Biochemist: This site mixes nonpolar side chains with lysines, aspartates and an arginine, so a binder has to cover the greasy parts without stranding charges away from water. The target is bacterial Immunity protein 50, and the binder is an antibody Fv.

Target sequence: MKYIAQIIEFNEDLEFILKIKVRNEILEVFSSSIPSCIDLKKNYLIDLEATIFDNYLIEKIHYPHQIKQIDNSLRYEIIGYLKEGKIDVNGLIFEDDILNRDFFYLDNNTVKWTIDRINADFDDRD

Starting Fv: VH: QVQLVQSGAEVKKPGASVKVSCKASGYTFTGHQLNWVRQAPGQGLEWMGEIDPVFGLTYYDEKFQGRVTMTRDTSISTAYMELSRLRSDDTAVYYCARADEEDPVNFDYWGQGTTVTVSS VL: DIQMTQSPSFLSASVGDRVTITCRASQHNSYLVAWYQQKPEKAPKRLIYKASTLQSGVPSRFSGSGSGTEFTLTISSLQPEDFATYYCQQQGFDTYTFGQGTKLEIK

This is the structural model for those sequences.
Amino acid sequence: MKYIAQIIEFNEDLEFILKIKVRNEILEVFSSSIPSCIDLKKNYLIDLEATIFDNYLIEKIHYPHQIKQIDNSLRYEIIGYLKEGKIDVNGLIFEDDILNRDFFYLDNNTVKWTIDRINADFDDRD
Amino acid sequence: QVQLVQSGAEVKKPGASVKVSCKASGYTFTGHQLNWVRQAPGQGLEWMGEIDPVFGLTYYDEKFQGRVTMTRDTSISTAYMELSRLRSDDTAVYYCARADEEDPVNFDYWGQGTTVTVSS
Amino acid sequence: DIQMTQSPSFLSASVGDRVTITCRASQHNSYLVAWYQQKPEKAPKRLIYKASTLQSGVPSRFSGSGSGTEFTLTISSLQPEDFATYYCQQQGFDTYTFGQGTKLEIK
Repeated sequence: MKYIAQIIEFNEDLEFILKIKVRNEILEVFSSSIPSCIDLKKNYLIDLEATIFDNYLIEKIHYPHQIKQIDNSLRYEIIGYLKEGKIDVNGLIFEDDILNRDFFYLDNNTVKWTIDRINADFDDRD
Repeated sequence: QVQLVQSGAEVKKPGASVKVSCKASGYTFTGHQLNWVRQAPGQGLEWMGEIDPVFGLTYYDEKFQGRVTMTRDTSISTAYMELSRLRSDDTAVYYCARADEEDPVNFDYWGQGTTVTVSS
Repeated sequence: DIQMTQSPSFLSASVGDRVTITCRASQHNSYLVAWYQQKPEKAPKRLIYKASTLQSGVPSRFSGSGSGTEFTLTISSLQPEDFATYYCQQQGFDTYTFGQGTKLEIK
């Protein structure tokens, strides 16, 4: 899903990793398209995508919506509303075709979805 | 062919409400956010807010917060904008506009507009 | 909020003229600017997005440029159908803002 984001932190020692602000969230994300000239005052058009490598972990839950980073990793625990292959957490929408294909029985419920990382793809035209 | 067809002109008294509809066709309705923009006579364009059609999530400009309500009915590919407690300075043409899928920061298709006249 | 100031507000020109309309943003926005054309009694039509990308079906005499806080729309050789009102639009962090418009009339 596409959003406007600001880069709030970039550590040169951690290649491909940065912190962004998007909506009301601060997210630590992976990106292979980090702008060559980072400007902390610039608005960026980004595409956010959830990545799951092997174990697909999702379950119905009754809990307040949140997006929570796991143990200083790039992994996230997302508690949000699942509908039509999309999960909404406080105005951030993540999608995966597998949610419709294999987890249709969870549709229209609040779910806990564990992802391996958030990928950000920058549309930078400097 | 993408089309956004809006409801007809309305005349209202101060203090009333108006609800404008926008029926979409020629694309997957849930694939694009919809926006509402108004234009007072002889004035420029003013963004009012947006709605996500999947979840019904809305974001309103501060000026309209508390008076505007945006909704949709995905079964008939239709979005709605309701403005309450109308004042004479709410007299305007109201447009619905579709966000671009590749660049959702601006609007690639617009409805024909709905004239709302508020007079005592 | 982001403020968008267009100049001029009104422009009189002849067919064949080169016309430039300027939009100045109150905050830095490197390329998130669109330009719209609106004829009387009609809905706006997108001409340019991302500062310089021409909308499909828009004549090549229209071009956009700029970065940071200053953006321009250029019509290289004005045609009779180009007499209209032009608006810039900037997308901020969580809002959309239009310029006040530039009315382009035949001289």

How should I read the comparisons?

Structural biologist: All structures and binding effects here are computed predictions, with no experimental measurement behind them. Each mutant is compared with the reference, the best design so far. HC and LC mark the antibody's heavy and light chains, and numbering runs sequentially along each chain instead of following an antibody scheme.

Biochemist: What does HC F55K do?

Structural biologist: That mutant is less likely to bind, by the model. HC F55, in CDR-H2, rests against target Y81, K83, K86, I87, D88 and I93, all on strands. With lysine there, the complex cannot be placed reliably, so there are no new contacts to read. I infer that a flexible, charged chain is a poor substitute for a broad nonpolar ring, especially beside the target's own lysines. The starting design remains the reference.

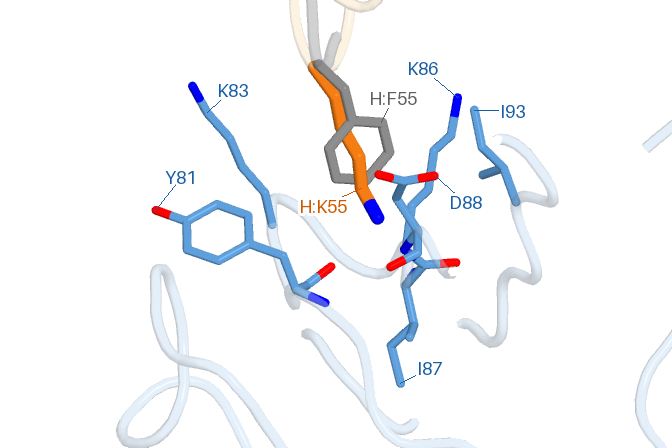
HC F55K laid onto the reference pose, with the old side chain in gray, the new one in orange, and target Y81, K83, K86, I87, D88 and I93 in blue. Each close-up shows one of several predicted models, with close polar atoms joined by dashes; the text follows the consensus of the predictions, so the two can differ.

Biochemist: And LC G92V, in CDR-L3?

Structural biologist: It is inferior by the score, so glycine stays. LC G92 only grazes target I4 and N43, and the valine mutant has no dependable predicted arrangement on the target. A glycine with little contact can still matter: it fits tight spaces and allows backbone angles that a branched residue resists. Either could apply here.

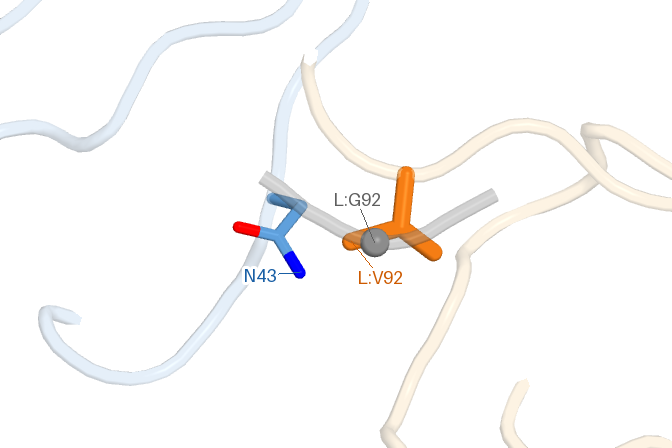
LC G92V, shown with target N43.

Biochemist: What about LC G92R at the same position?

Structural biologist: By the model, this one is also less likely to bind, and it is set aside. Arginine could in principle hydrogen-bond to target N43, which the glycine only brushes, but the predicted complex is too uncertain to show any such bond. Since both a nonpolar and a charged replacement lose ground, I suspect size or loop shape matters more than polarity.

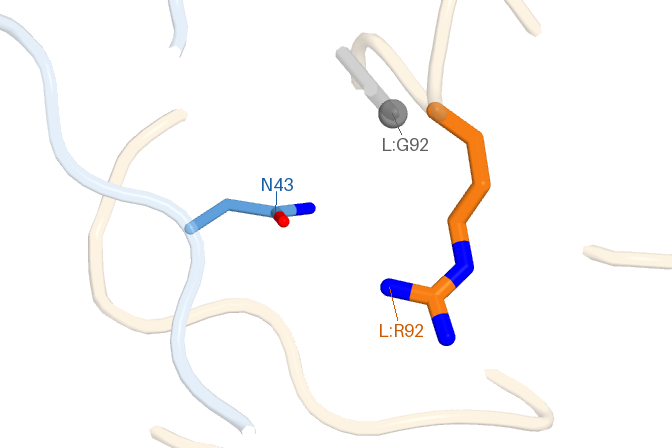
LC G92R laid onto the reference pose beside target N43.

Biochemist: How does HC F55Y compare?

Structural biologist: It is inferior by the score, and the reference is unchanged. Tyrosine keeps the ring that lies against target Y81, I87, I93 and their neighbors, yet the model no longer settles on a trustworthy docking. The added hydroxyl may lack room, or may be buried without a hydrogen-bond partner.

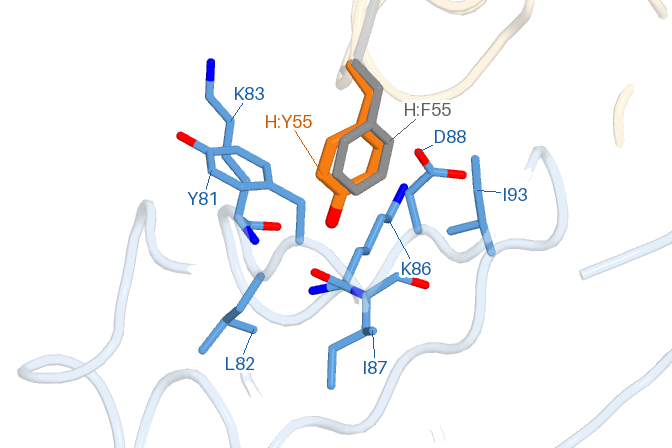
HC F55Y laid onto the reference pose among target Y81, L82, K83, K86, I87, D88 and I93.

Biochemist: What happens with HC D103Y, in CDR-H3?

Structural biologist: The mutant is far more likely to bind, by the model, and becomes the reference. The aspartate hardly reaches target L45, whereas the tyrosine packs against it. Elsewhere, LC F93 gains contact with target R23. An aromatic ring can shield a leucine from water, while a carboxylate prefers to stay hydrated, which plausibly accounts for the gain.

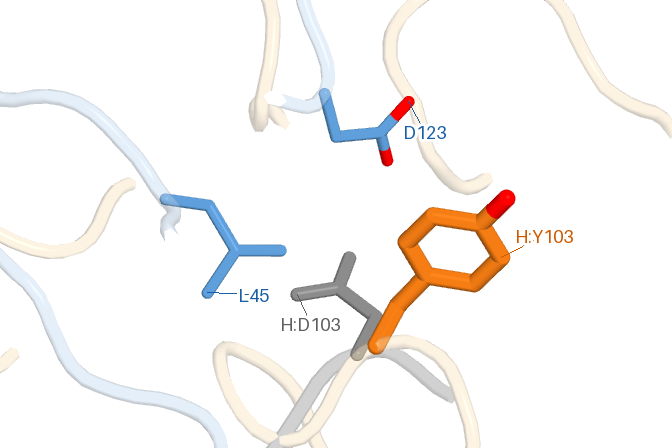
HC D103Y, shown with target L45 and D123.

Biochemist: On that background, what does LC G92F do?

Structural biologist: By the score it is far inferior, so glycine is retained. Its faint contact with target I4 and N43 gives way to a complex that cannot be modelled with confidence. Valine, arginine and phenylalanine all fall short here, which suggests that this point in the loop needs glycine's small size or backbone freedom.

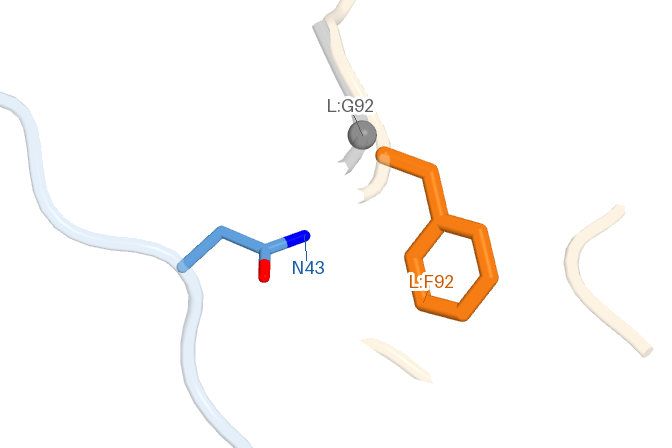
LC G92F laid onto the reference pose near target N43.

Biochemist: And HC V105L?

Structural biologist: It is less likely to bind, by the model, and valine stays. This CDR-H3 valine sits against target I4, while the leucine contacts target L45 instead. Both side chains are nonpolar, so the difference is probably one of shape. The longer one may fit less neatly near target L45, which HC Y103 already touches.

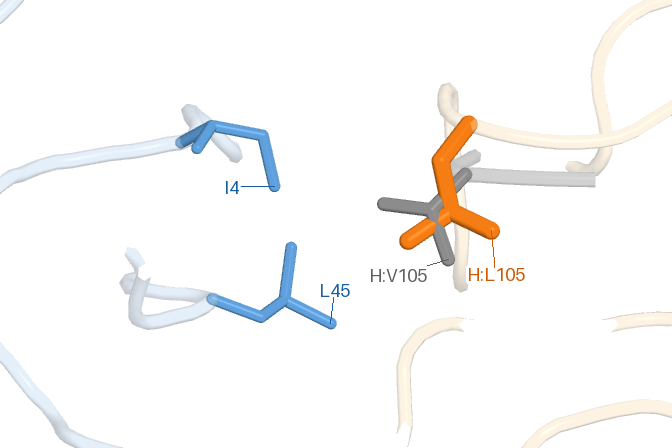
HC V105L, shown with target I4 and L45.

Biochemist: What about HC D52E, in CDR-H2?

Structural biologist: That mutant is far superior by the score, so the reference now carries HC D52E/D103Y. Aspartate only skims target I93, and glutamate makes a real packing contact with it. The charge is unchanged and no new salt bridge appears. My reading is that the extra methylene supplies reach and nonpolar surface against the isoleucine.

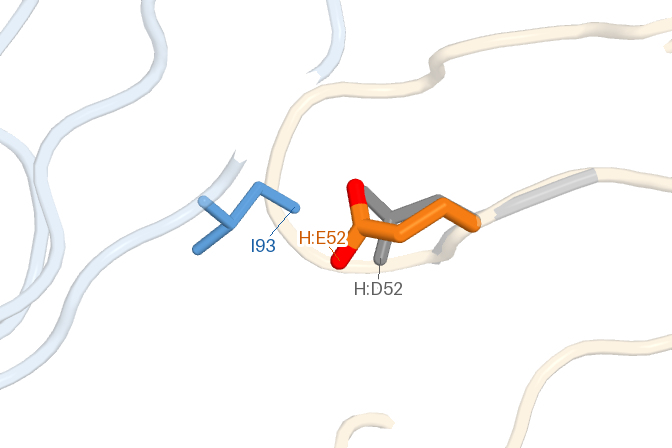
HC D52E beside target I93.

Biochemist: How does LC V33F fare?

Structural biologist: By the model it is more likely to bind, and the mutation joins the reference. Neither valine nor phenylalanine at this CDR-L1 position keeps a steady contact with the target. The changes occur elsewhere: neighboring LC L32 picks up target I4 and N43, and HC V105 trades target I4 for L45. The larger ring may reposition the loops from behind. That is tentative, since a similar trade accompanies the poorer result for HC V105L and so cannot explain the gain by itself.

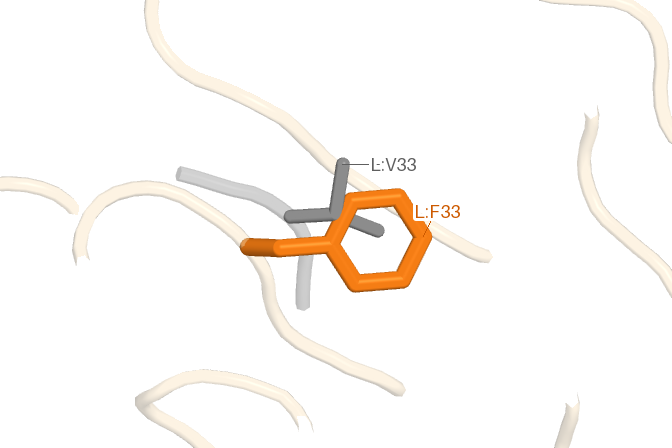
LC V33F, with no target residue close enough to be drawn.

Biochemist: What does HC V54F change?

Structural biologist: It is about level by the score, so the reference keeps valine. In CDR-H2, HC V54 makes a backbone hydrogen bond to target K83 and leans on target K86. Phenylalanine preserves both and adds packing against target K83 and E84. Touching more of these charged, probably mobile side chains seems to bring little net benefit.

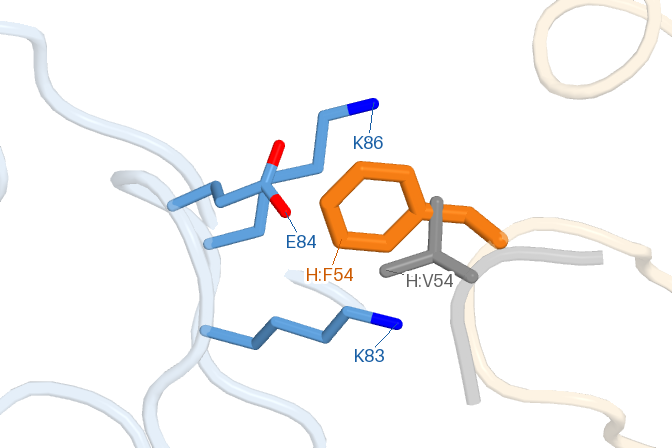
HC V54F, shown with target K83, E84 and K86.

Biochemist: And LC N29L, in CDR-L1?

Structural biologist: This mutant is inferior by the score and is not carried forward. The asparagine lies against target K42 and hydrogen-bonds to the backbone of target N43. Leucine is similar in size but has no amide, and it makes only glancing contact with those residues. HC V105 regains target I4, apparently too little to offset the loss of a polar hold on this target loop.

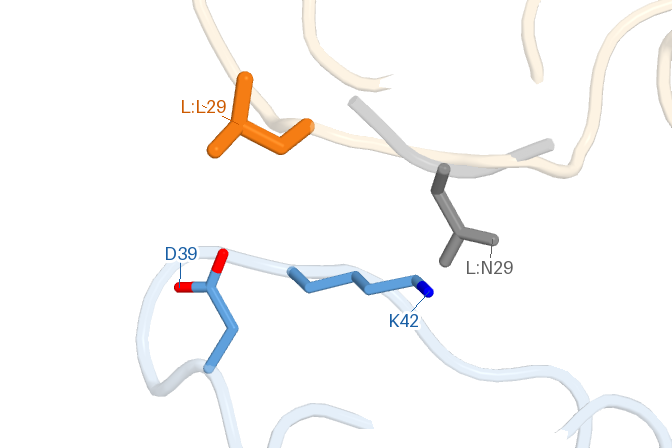
LC N29L, with the reference binder laid onto the mutant's pose and target D39 and K42 drawn.

Biochemist: What is the effect of HC Y103R?

Structural biologist: It makes the design less likely to bind, by the model, so tyrosine stays. The ring's packing on target L45 disappears, and the arginine ends up near target K2, another positive charge. HC P104 gains contact with target L45, but the lost ring and the likely repulsion seem to outweigh that.

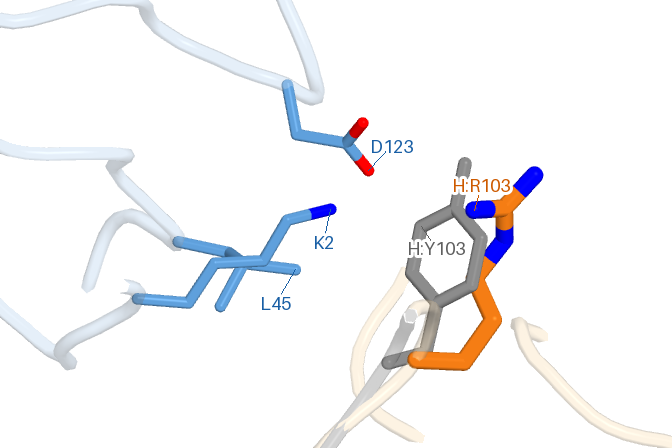
HC Y103R, shown with target K2, L45 and D123.

Biochemist: And the opposite charge, HC Y103D?

Structural biologist: Restoring the original aspartate is far inferior by the score, and the reference holds. Where tyrosine packs against target L45, aspartate scarcely meets it. HC P104 again picks up that leucine, and LC K50 forms a salt bridge with target D123, yet these do not make up the difference. With either charge doing worse than tyrosine, nonpolar coverage looks like this position's main contribution.

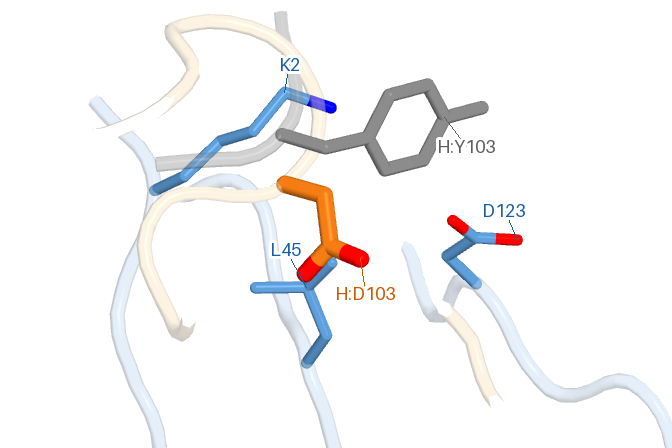
HC Y103D, shown with target K2, L45 and D123.

Biochemist: What does HC F55Y do in the current reference?

Structural biologist: Here it is far less likely to bind, by the model, and phenylalanine is kept. HC F55 still occupies the patch around target Y81, I87 and I93, and tyrosine again leaves the placement of the complex uncertain. The gains elsewhere do not appear to make the hydroxyl tolerable.

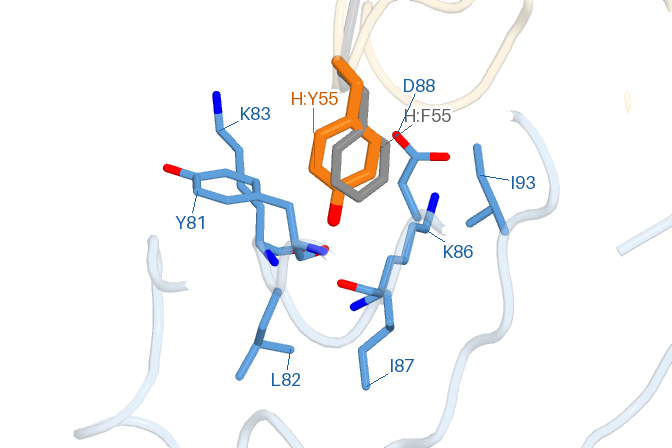
HC F55Y laid onto the current reference pose, with target Y81, L82, K83, K86, I87, D88 and I93.

Biochemist: Which design ranks highest overall?

Structural biologist: The one with HC D52E/D103Y and LC V33F. It is far superior to the start by the score, and its interface is predicted with confidence.

Its sequence: VH: QVQLVQSGAEVKKPGASVKVSCKASGYTFTGHQLNWVRQAPGQGLEWMGEIEPVFGLTYYDEKFQGRVTMTRDTSISTAYMELSRLRSDDTAVYYCARADEEYPVNFDYWGQGTTVTVSS VL: DIQMTQSPSFLSASVGDRVTITCRASQHNSYLFAWYQQKPEKAPKRLIYKASTLQSGVPSRFSGSGSGTEFTLTISSLQPEDFATYYCQQQGFDTYTFGQGTKLEIK

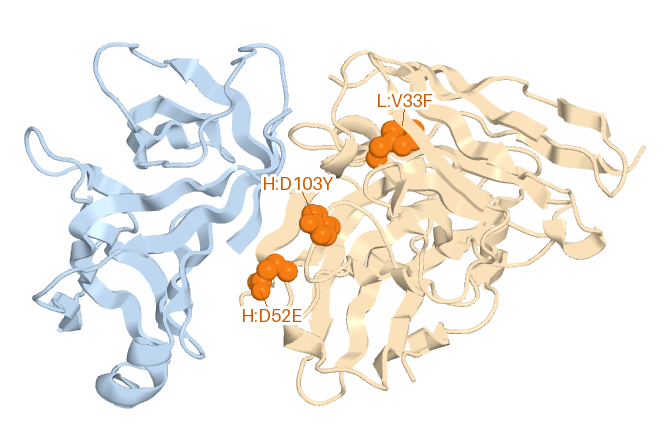
The whole final complex, with the target in pale blue, the binder in pale orange, and the side chains that differ from the start as orange spheres.

Biochemist: So what does this target want from a binder?

Structural biologist: The predictions favor well-fitted packing on its strands: phenylalanine at HC 55 against the patch around target Y81 and I87, glutamate's reach at HC 52 toward target I93, and tyrosine at HC 103 with compact valine at HC 105 against target L45. At the loop holding target K42 and N43, they favor a hydrogen-bonding asparagine at LC 29. Glycine at LC 92 and phenylalanine at LC 33 are preferred too, probably for how they shape the loops.

The modelled interface also includes LC F93 spread over target I4, A5, Q6, K21 and V22, and a salt bridge from HC E50 to target R23, though no mutant tests either.

The predictions disfavor lysine or an added hydroxyl at HC 55, either charge at HC 103, bulk at LC 92, and leucine at HC 105 or LC 29. A ring at HC 54 adds contact without a predicted benefit, so the fit and chemistry of a contact appear to count for more than simply touching more of the target.